Researcher: A tyrosine on a strand marks this site on Selenoprotein F from Neoptera, beside a helical patch and an arginine-bearing loop. The binder is a nanobody, and numbering runs sequentially along each chain.

Target: MVKRYAQARLEVCTCKFGVYPQIQAFVKSDRPSKFPNLQIKYVRGLDPIIKLMDKDGNIQDVLAIEKWDTDTVEEFLKTHLISPDEEKEDYLRTNEI

Starting nanobody: QVQLQESGGGLVQAGGSLRLSCTASGRTSSILEMGWFRQAPGKEREFVATVIMFDDYTDYADSVKGRFTISRDNAKNTVYLQMNSLKPEDTAVYYCAAIAEGEYSPDDYYQYWGQGTQVTVSS

Predicted complex (target, then binder):
Amino acid sequence: MVKRYAQARLEVCTCKFGVYPQIQAFVKSDRPSKFPNLQIKYVRGLDPIIKLMDKDGNIQDVLAIEKWDTDTVEEFLKTHLISPDEEKEDYLRTNEI
Amino acid sequence: QVQLQESGGGLVQAGGSLRLSCTASGRTSSILEMGWFRQAPGKEREFVATVIMFDDYTDYADSVKGRFTISRDNAKNTVYLQMNSLKPEDTAVYYCAAIAEGEYSPDDYYQYWGQGTQVTVSS
């Protein structure tokens, strides 16, 4: 069973895009819009990381992602983020009798 | 090979407003982020505001939140700093700065800087 998270924040400096072109490609593409519970934060001087959070915003894990390619970032988020539609559907099933 | 030119500085009374402009020229299609810094006499240069040129993201120093607004016009290669409710402590030289693709400085996060424009807020 893969642990899943309510929210994620990808933190990166635009100053680092030249050395992390796969992260730049993810951030500048339409891929982030697939994840409504993903926030992108631009932090001066920071190597790329993903913070994984519960529904209250408490940080549960921090991952260094500078070696990840663009597809790996997307696939990780697909696997480890609980989508809003999935959470809504579980609520509806629980209330059906 | 990006050049930055600030304009709009001047003398203003406390409580007044001023709008700064920064126009980029040269290889402007490579610009990722533009921002404003300021330096008062005897103080270190401090961050004021930044805007991402390809995203709807802005950030501000706590000291200017709610009073200053950064905006961009990509067609004109220009960013603006609208400064409202000005205080004497906002007096400084204001510098425009930029981050561009494919360039990296290990000691500076911003590679390009303007000459600065003086803002003086009188009480």

How do they meet?

Modeller: The nanobody's CDR2 lies against target Tyr42, CDR1 against Thr14 and Phe17, and CDR3 reaches Cys15, Gln24, Lys28 and Arg44. All structures and binding outcomes here are computed predictions, with no assay behind them.

Researcher: Taking that as the baseline, what does Glu101→Asp in the binder's CDR3 do?

Modeller: Predicted binding is unchanged, so the baseline stays. The shorter acid keeps the hydrogen bond to target Gln24 but loses the salt bridge to Lys28, which suggests that bridge adds little.

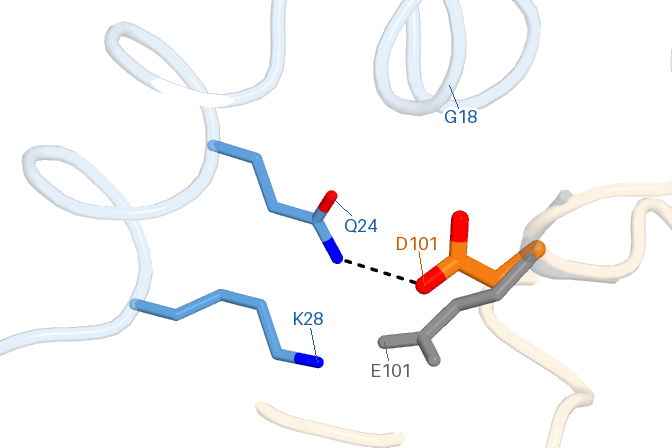
Glu101→Asp near target Gln24 and Lys28, with the old side chain gray, the new one orange and target residues blue. Only one of the repeated predictions is pictured each time, with dashes for its possible hydrogen bonds; the discussion ignores those that don't recur across predictions.

Researcher: And Phe54→Thr in CDR2?

Modeller: Predicted affinity decreases sharply. The ring rests against target Thr14, Phe17, Val27, Lys28 and Tyr42, whereas the mutant has no reliable placement. A small polar side chain probably cannot fill this largely hydrophobic space.

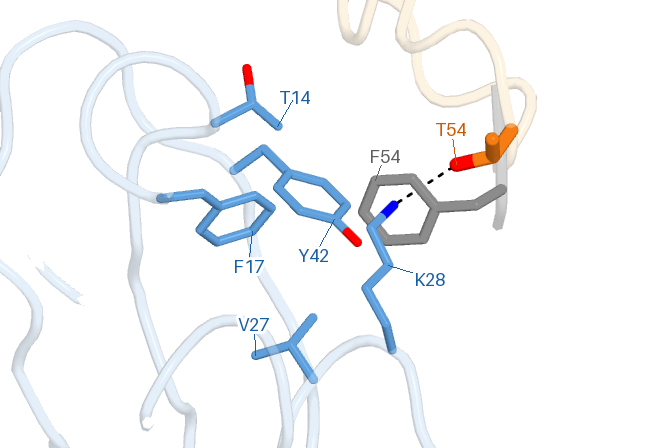
Phe54→Thr with target Thr14, Phe17, Val27, Lys28 and Tyr42.

Researcher: What about Tyr109→Val in CDR3?

Modeller: The predicted effect is positive, and this mutant becomes the baseline. Tyrosine only grazes target Cys15 and Arg44, while valine settles against Cys15. A compact, branched side chain seems to fit better.

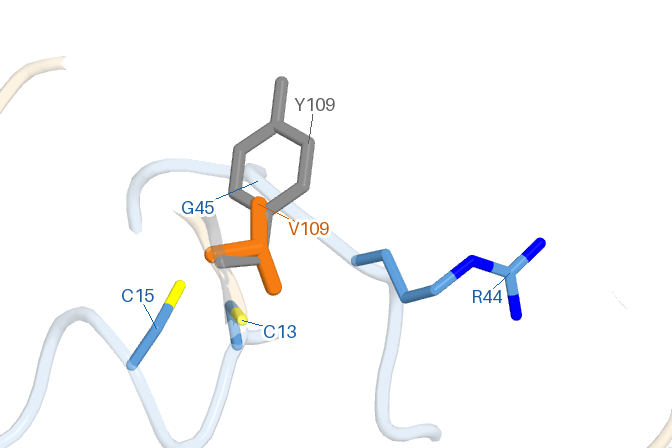
Tyr109→Val beside target Cys15, Arg44 and Gly45.

Researcher: How does Glu101→Asp fare with Val109 present?

Modeller: It ranks level with the baseline and is not kept. Again the bond to target Gln24 survives and the Lys28 salt bridge goes.

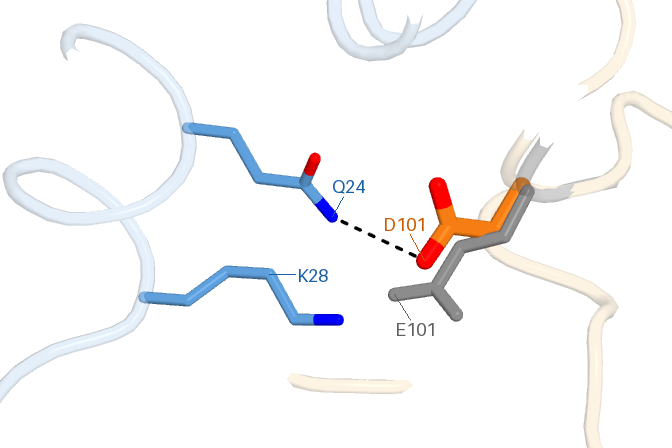
Glu101→Asp with target Gln24 and Lys28.

Researcher: Suppose Ile52→Val in CDR2 comes with Glu101→Asp and Tyr104→Met in CDR3.

Modeller: Predicted binding is about the same, so none is adopted. Valine touches target Tyr42 as isoleucine does, and aspartate again holds Gln24 without Lys28. Methionine merely brushes Gly18 and Val19, where tyrosine leans on Val19. Small effects could be cancelling.

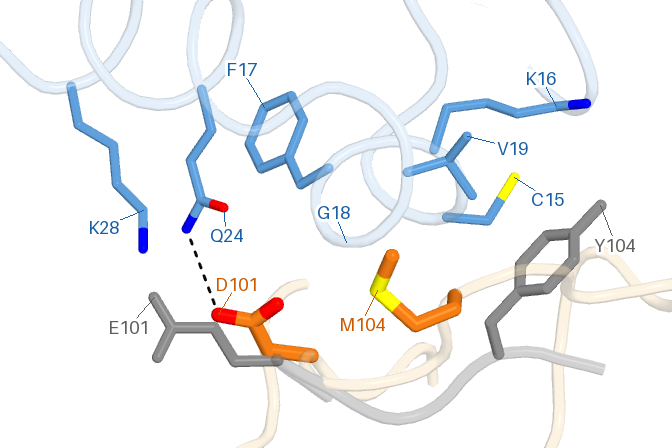
Glu101→Asp and Tyr104→Met near target Gly18, Val19, Gln24 and Lys28.

Researcher: What happens with Tyr110→Leu in CDR3?

Modeller: Predicted binding is reduced. Tyrosine lies against target Arg44, but leucine finds no lasting contact. Binder Ile99 also loses target Thr14, and Tyr104 loses Val19. A flat ring can stack on arginine's guanidinium group, which may be what leucine lacks.

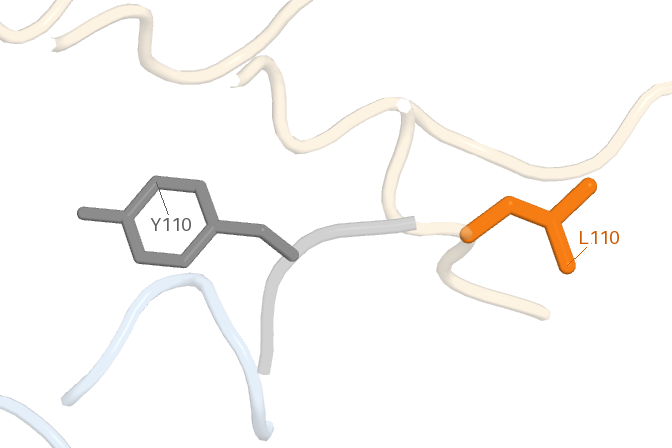
Tyr110→Leu, with the old binder laid onto the new pose and no target residue close enough to draw.

Researcher: And Tyr57→Leu in CDR2, together with Ile99→Tyr and Tyr104→Arg in CDR3?

Modeller: This mutant ranks far lower. On the target, position 57 trades Lys41 for Ile40 while keeping Tyr42, position 99 keeps Cys15 but loses Thr14, and position 104 leaves Val19. Binder Glu33 gains a salt bridge to Arg44, but framework Phe47 loses that arginine and Val109 loses Cys15. No single change can be blamed.

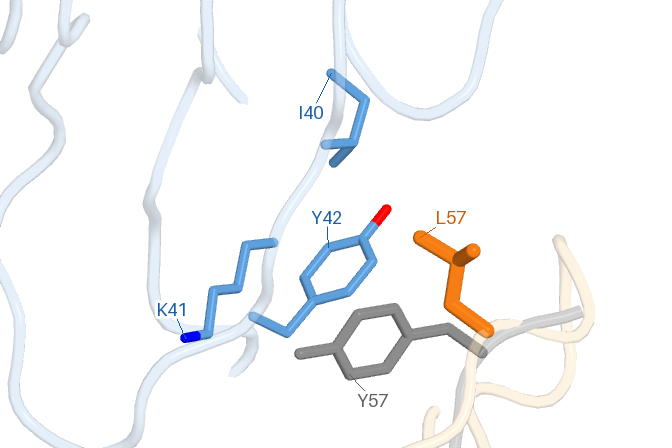
Tyr57→Leu against target Ile40, Lys41 and Tyr42.

Researcher: How about Phe54→Met?

Modeller: It is predicted to diminish binding greatly. Methionine holds none of the ring's contacts steadily, and binder Leu32 and Ile99 lose target Phe17 and Thr14, respectively. Taken with the threonine result, this suggests the space needs a broad, rigid ring, beyond mere hydrophobicity.

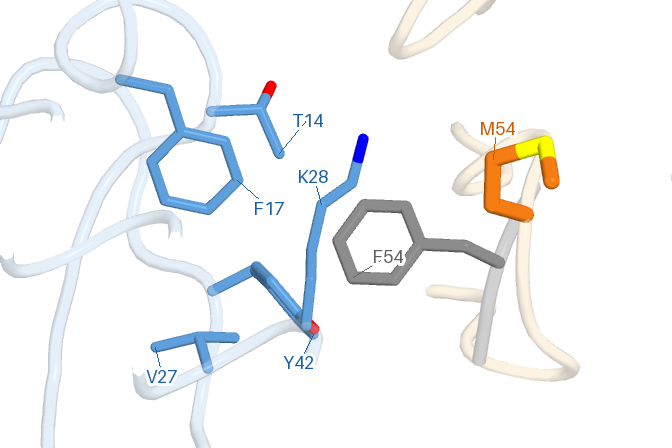
Phe54→Met among target Thr14, Phe17, Val27, Lys28 and Tyr42.

Researcher: What of Asp56→Gly in CDR2, with Glu101→Asp and Tyr104→Met?

Modeller: Predicted binding is improved, and all three enter the baseline. Position 56 has no stable target contact before or after. Asp101 keeps target Gln24 without Lys28, Met104 lets go of Val19, and binder Phe54 loses Thr14. These contacts do not explain the gain. Glycine might ease the CDR2 turn, but its effect is not isolated.

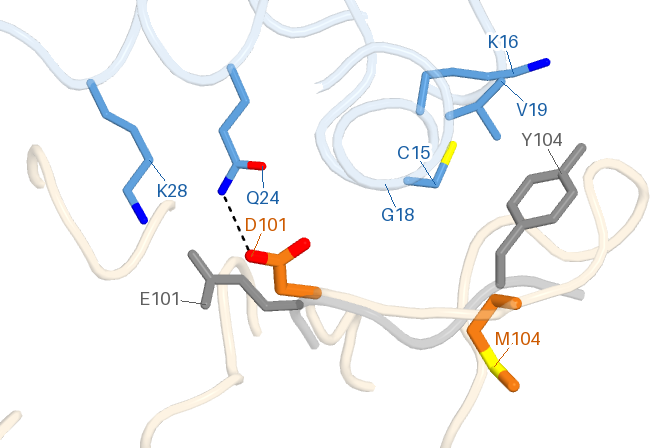
Tyr104→Met and Glu101→Asp near target Gly18, Val19, Gln24 and Lys28.

Researcher: And Ile52→Val alone on this baseline?

Modeller: Predicted affinity increases, so valine is carried forward. Both residues sit against target Tyr42, leaving no obvious reason in the contacts. The earlier combination containing it is neutral, so the benefit may depend on its surroundings.

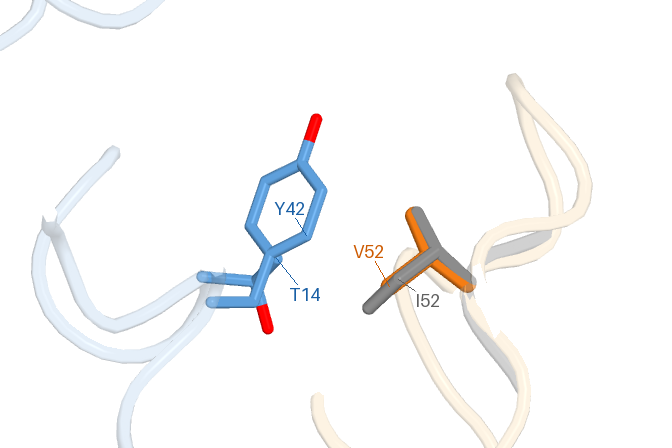
Ile52→Val beside target Thr14 and Tyr42.

Researcher: What do Asp101→Glu, Gly102→Asp and Val109→Tyr do together in CDR3?

Modeller: The predicted effect is strongly negative. Glutamate keeps target Gln24 and regains the Lys28 salt bridge, but position 102 loses its backbone hydrogen bond to the backbone of Gly18. Tyrosine at 109 keeps Cys15 and exchanges Arg44, which valine touches in this baseline, for Gly45.

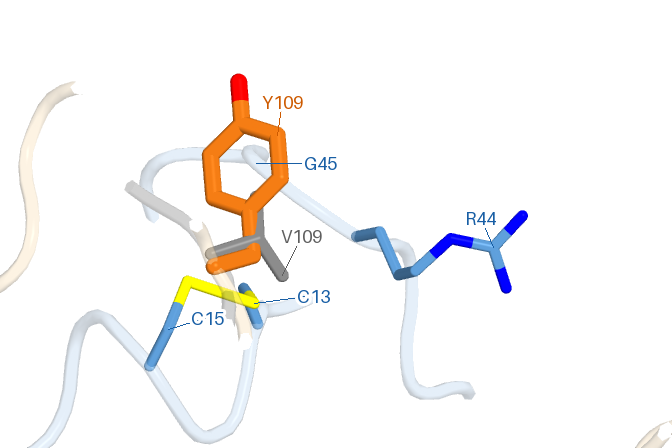
Val109→Tyr near target Cys15, Arg44 and Gly45.

Researcher: And Val109→Tyr by itself?

Modeller: It ranks lower, though less severely than the triple mutant, so the other changes there probably add harm. Tyrosine touches target Cys15 and Arg44, like valine, and also Gly45. Evidently the wider contact need not mean a better fit.

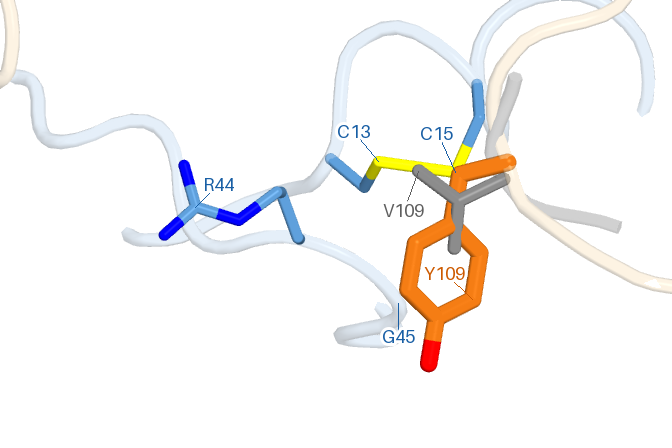
Val109→Tyr with target Cys15, Arg44 and Gly45.

Researcher: What about Tyr110→Phe?

Modeller: Predicted affinity holds steady, and the baseline keeps tyrosine. Phenylalanine also lies against target Arg44, implying that the ring matters and the hydroxyl is dispensable.

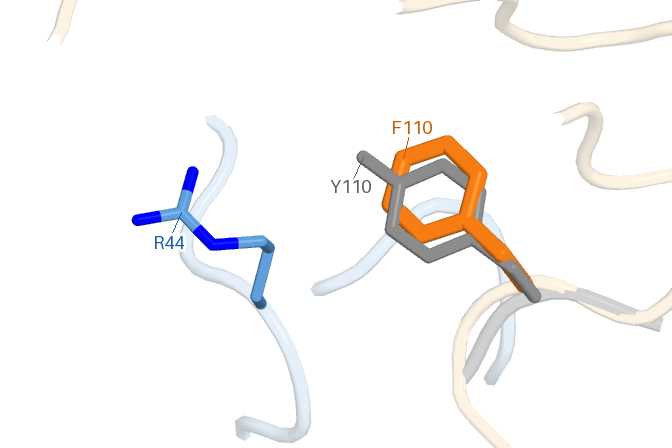
Tyr110→Phe against target Arg44.

Researcher: How does Leu32→Phe in CDR1 fare?

Modeller: Predicted binding is greatly reduced. The ring retains leucine's contacts with target Thr14 and Phe17 and extends to Gln24, while binder Asp101 loses its hydrogen bond to that glutamine. The extra bulk may crowd out the polar pairing.

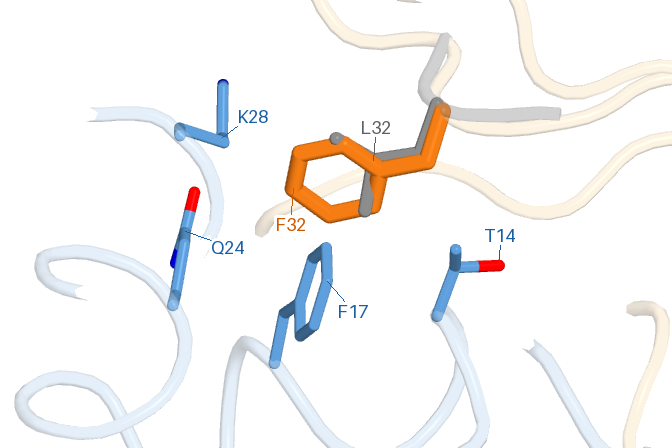
Leu32→Phe near target Thr14, Phe17, Gln24 and Lys28.

Researcher: And Tyr110→Glu?

Modeller: Predicted affinity decreases steeply. Despite its opposite charge, glutamate makes no steady contact with target Arg44. Binder Val109 loses Arg44 too, Ile99 loses Thr14, and Asp101 loses Gln24. As with leucine, removing the ring appears to unsettle CDR3 more widely.

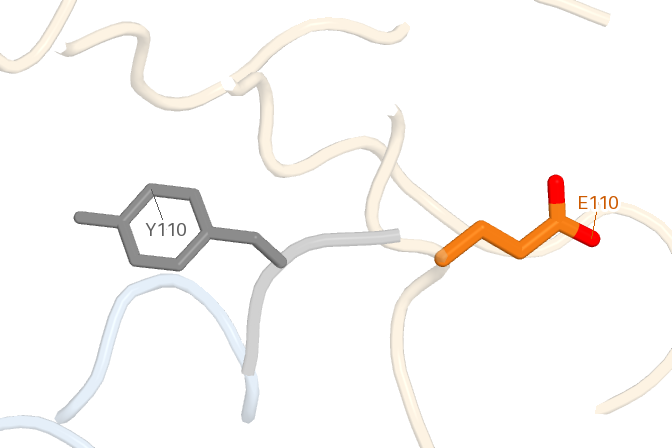
Tyr110→Glu, with the old binder overlaid on the new pose and no target residue near enough to show.

Researcher: What about Ile99→Gln, Gly102→Ile and Pro106→Leu, all in CDR3?

Modeller: Together they rank far lower. Glutamine keeps target Thr14 and Cys15, and position 106 has no steady contact either way. Ile102 only skims Gly18, without the backbone hydrogen bond, and binder Asp101 loses Gln24. Both mutants replacing Gly102 lose that backbone bond, hinting that glycine permits a close approach, though each carries other changes.

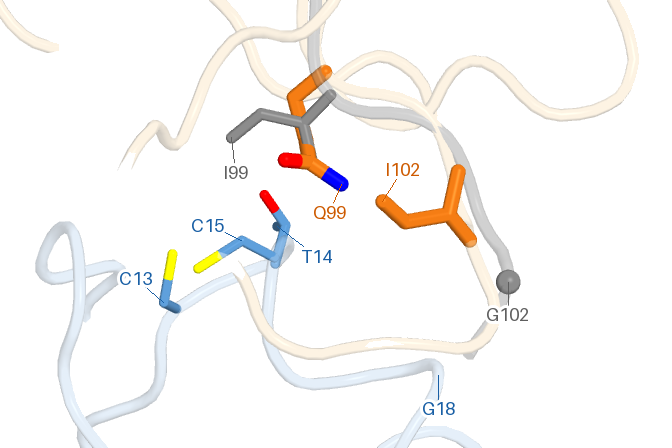
Ile99→Gln and Gly102→Ile near target Thr14, Cys15 and Gly18.

Researcher: And Val109→Leu?

Modeller: This is predicted to diminish binding. Leucine keeps target Arg44 but leaves Cys15 for Gly45. Like tyrosine, it may be too long to sit as snugly as valine.

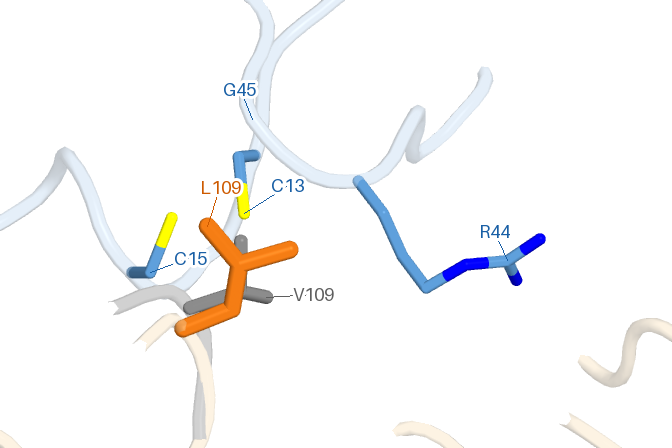
Val109→Leu beside target Cys15, Arg44 and Gly45.

Researcher: Which design comes out best overall?

Modeller: The one carrying Ile52→Val, Asp56→Gly, Glu101→Asp, Tyr104→Met and Tyr109→Val. It ranks far higher than the start, with a confidently predicted interface.

Final nanobody: QVQLQESGGGLVQAGGSLRLSCTASGRTSSILEMGWFRQAPGKEREFVATVVMFDGYTDYADSVKGRFTISRDNAKNTVYLQMNSLKPEDTAVYYCAAIADGEMSPDDVYQYWGQGTQVTVSS

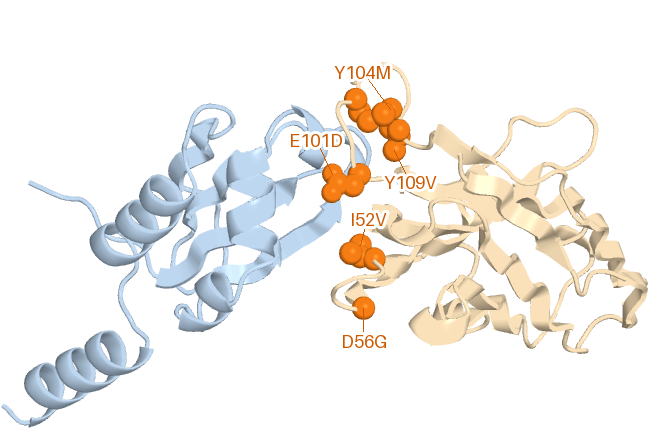
The final complex, with the target pale blue, the binder pale orange and side chains that differ from the start as orange spheres.

Researcher: So what does this target want from a binder?

Modeller: The predictions favor aromatic rings at two binder positions: Phe54 among target Phe17, Val27, Lys28 and Tyr42, and tyrosine or phenylalanine at 110 against Arg44. They favor compact hydrophobic residues nearby, with Val109 against Cys15 and Arg44, Val52 against Tyr42, and Leu32 against Thr14 and Phe17.

An acid at binder position 101 bonds to target Gln24, with the Lys28 salt bridge apparently optional, and Gly102 bonds to Gly18 through the backbone. The model also pairs binder Glu33 with target Thr14, Asp55 and Tyr57 with Tyr42, Phe47 and Asp59 with Arg44, and Ile99 with Thr14 and Cys15, though their separate contributions are unknown.

The predictions argue against removing the ring at 54 or 110, against adding bulk at 32 or 109 and, more tentatively, against replacing Gly102.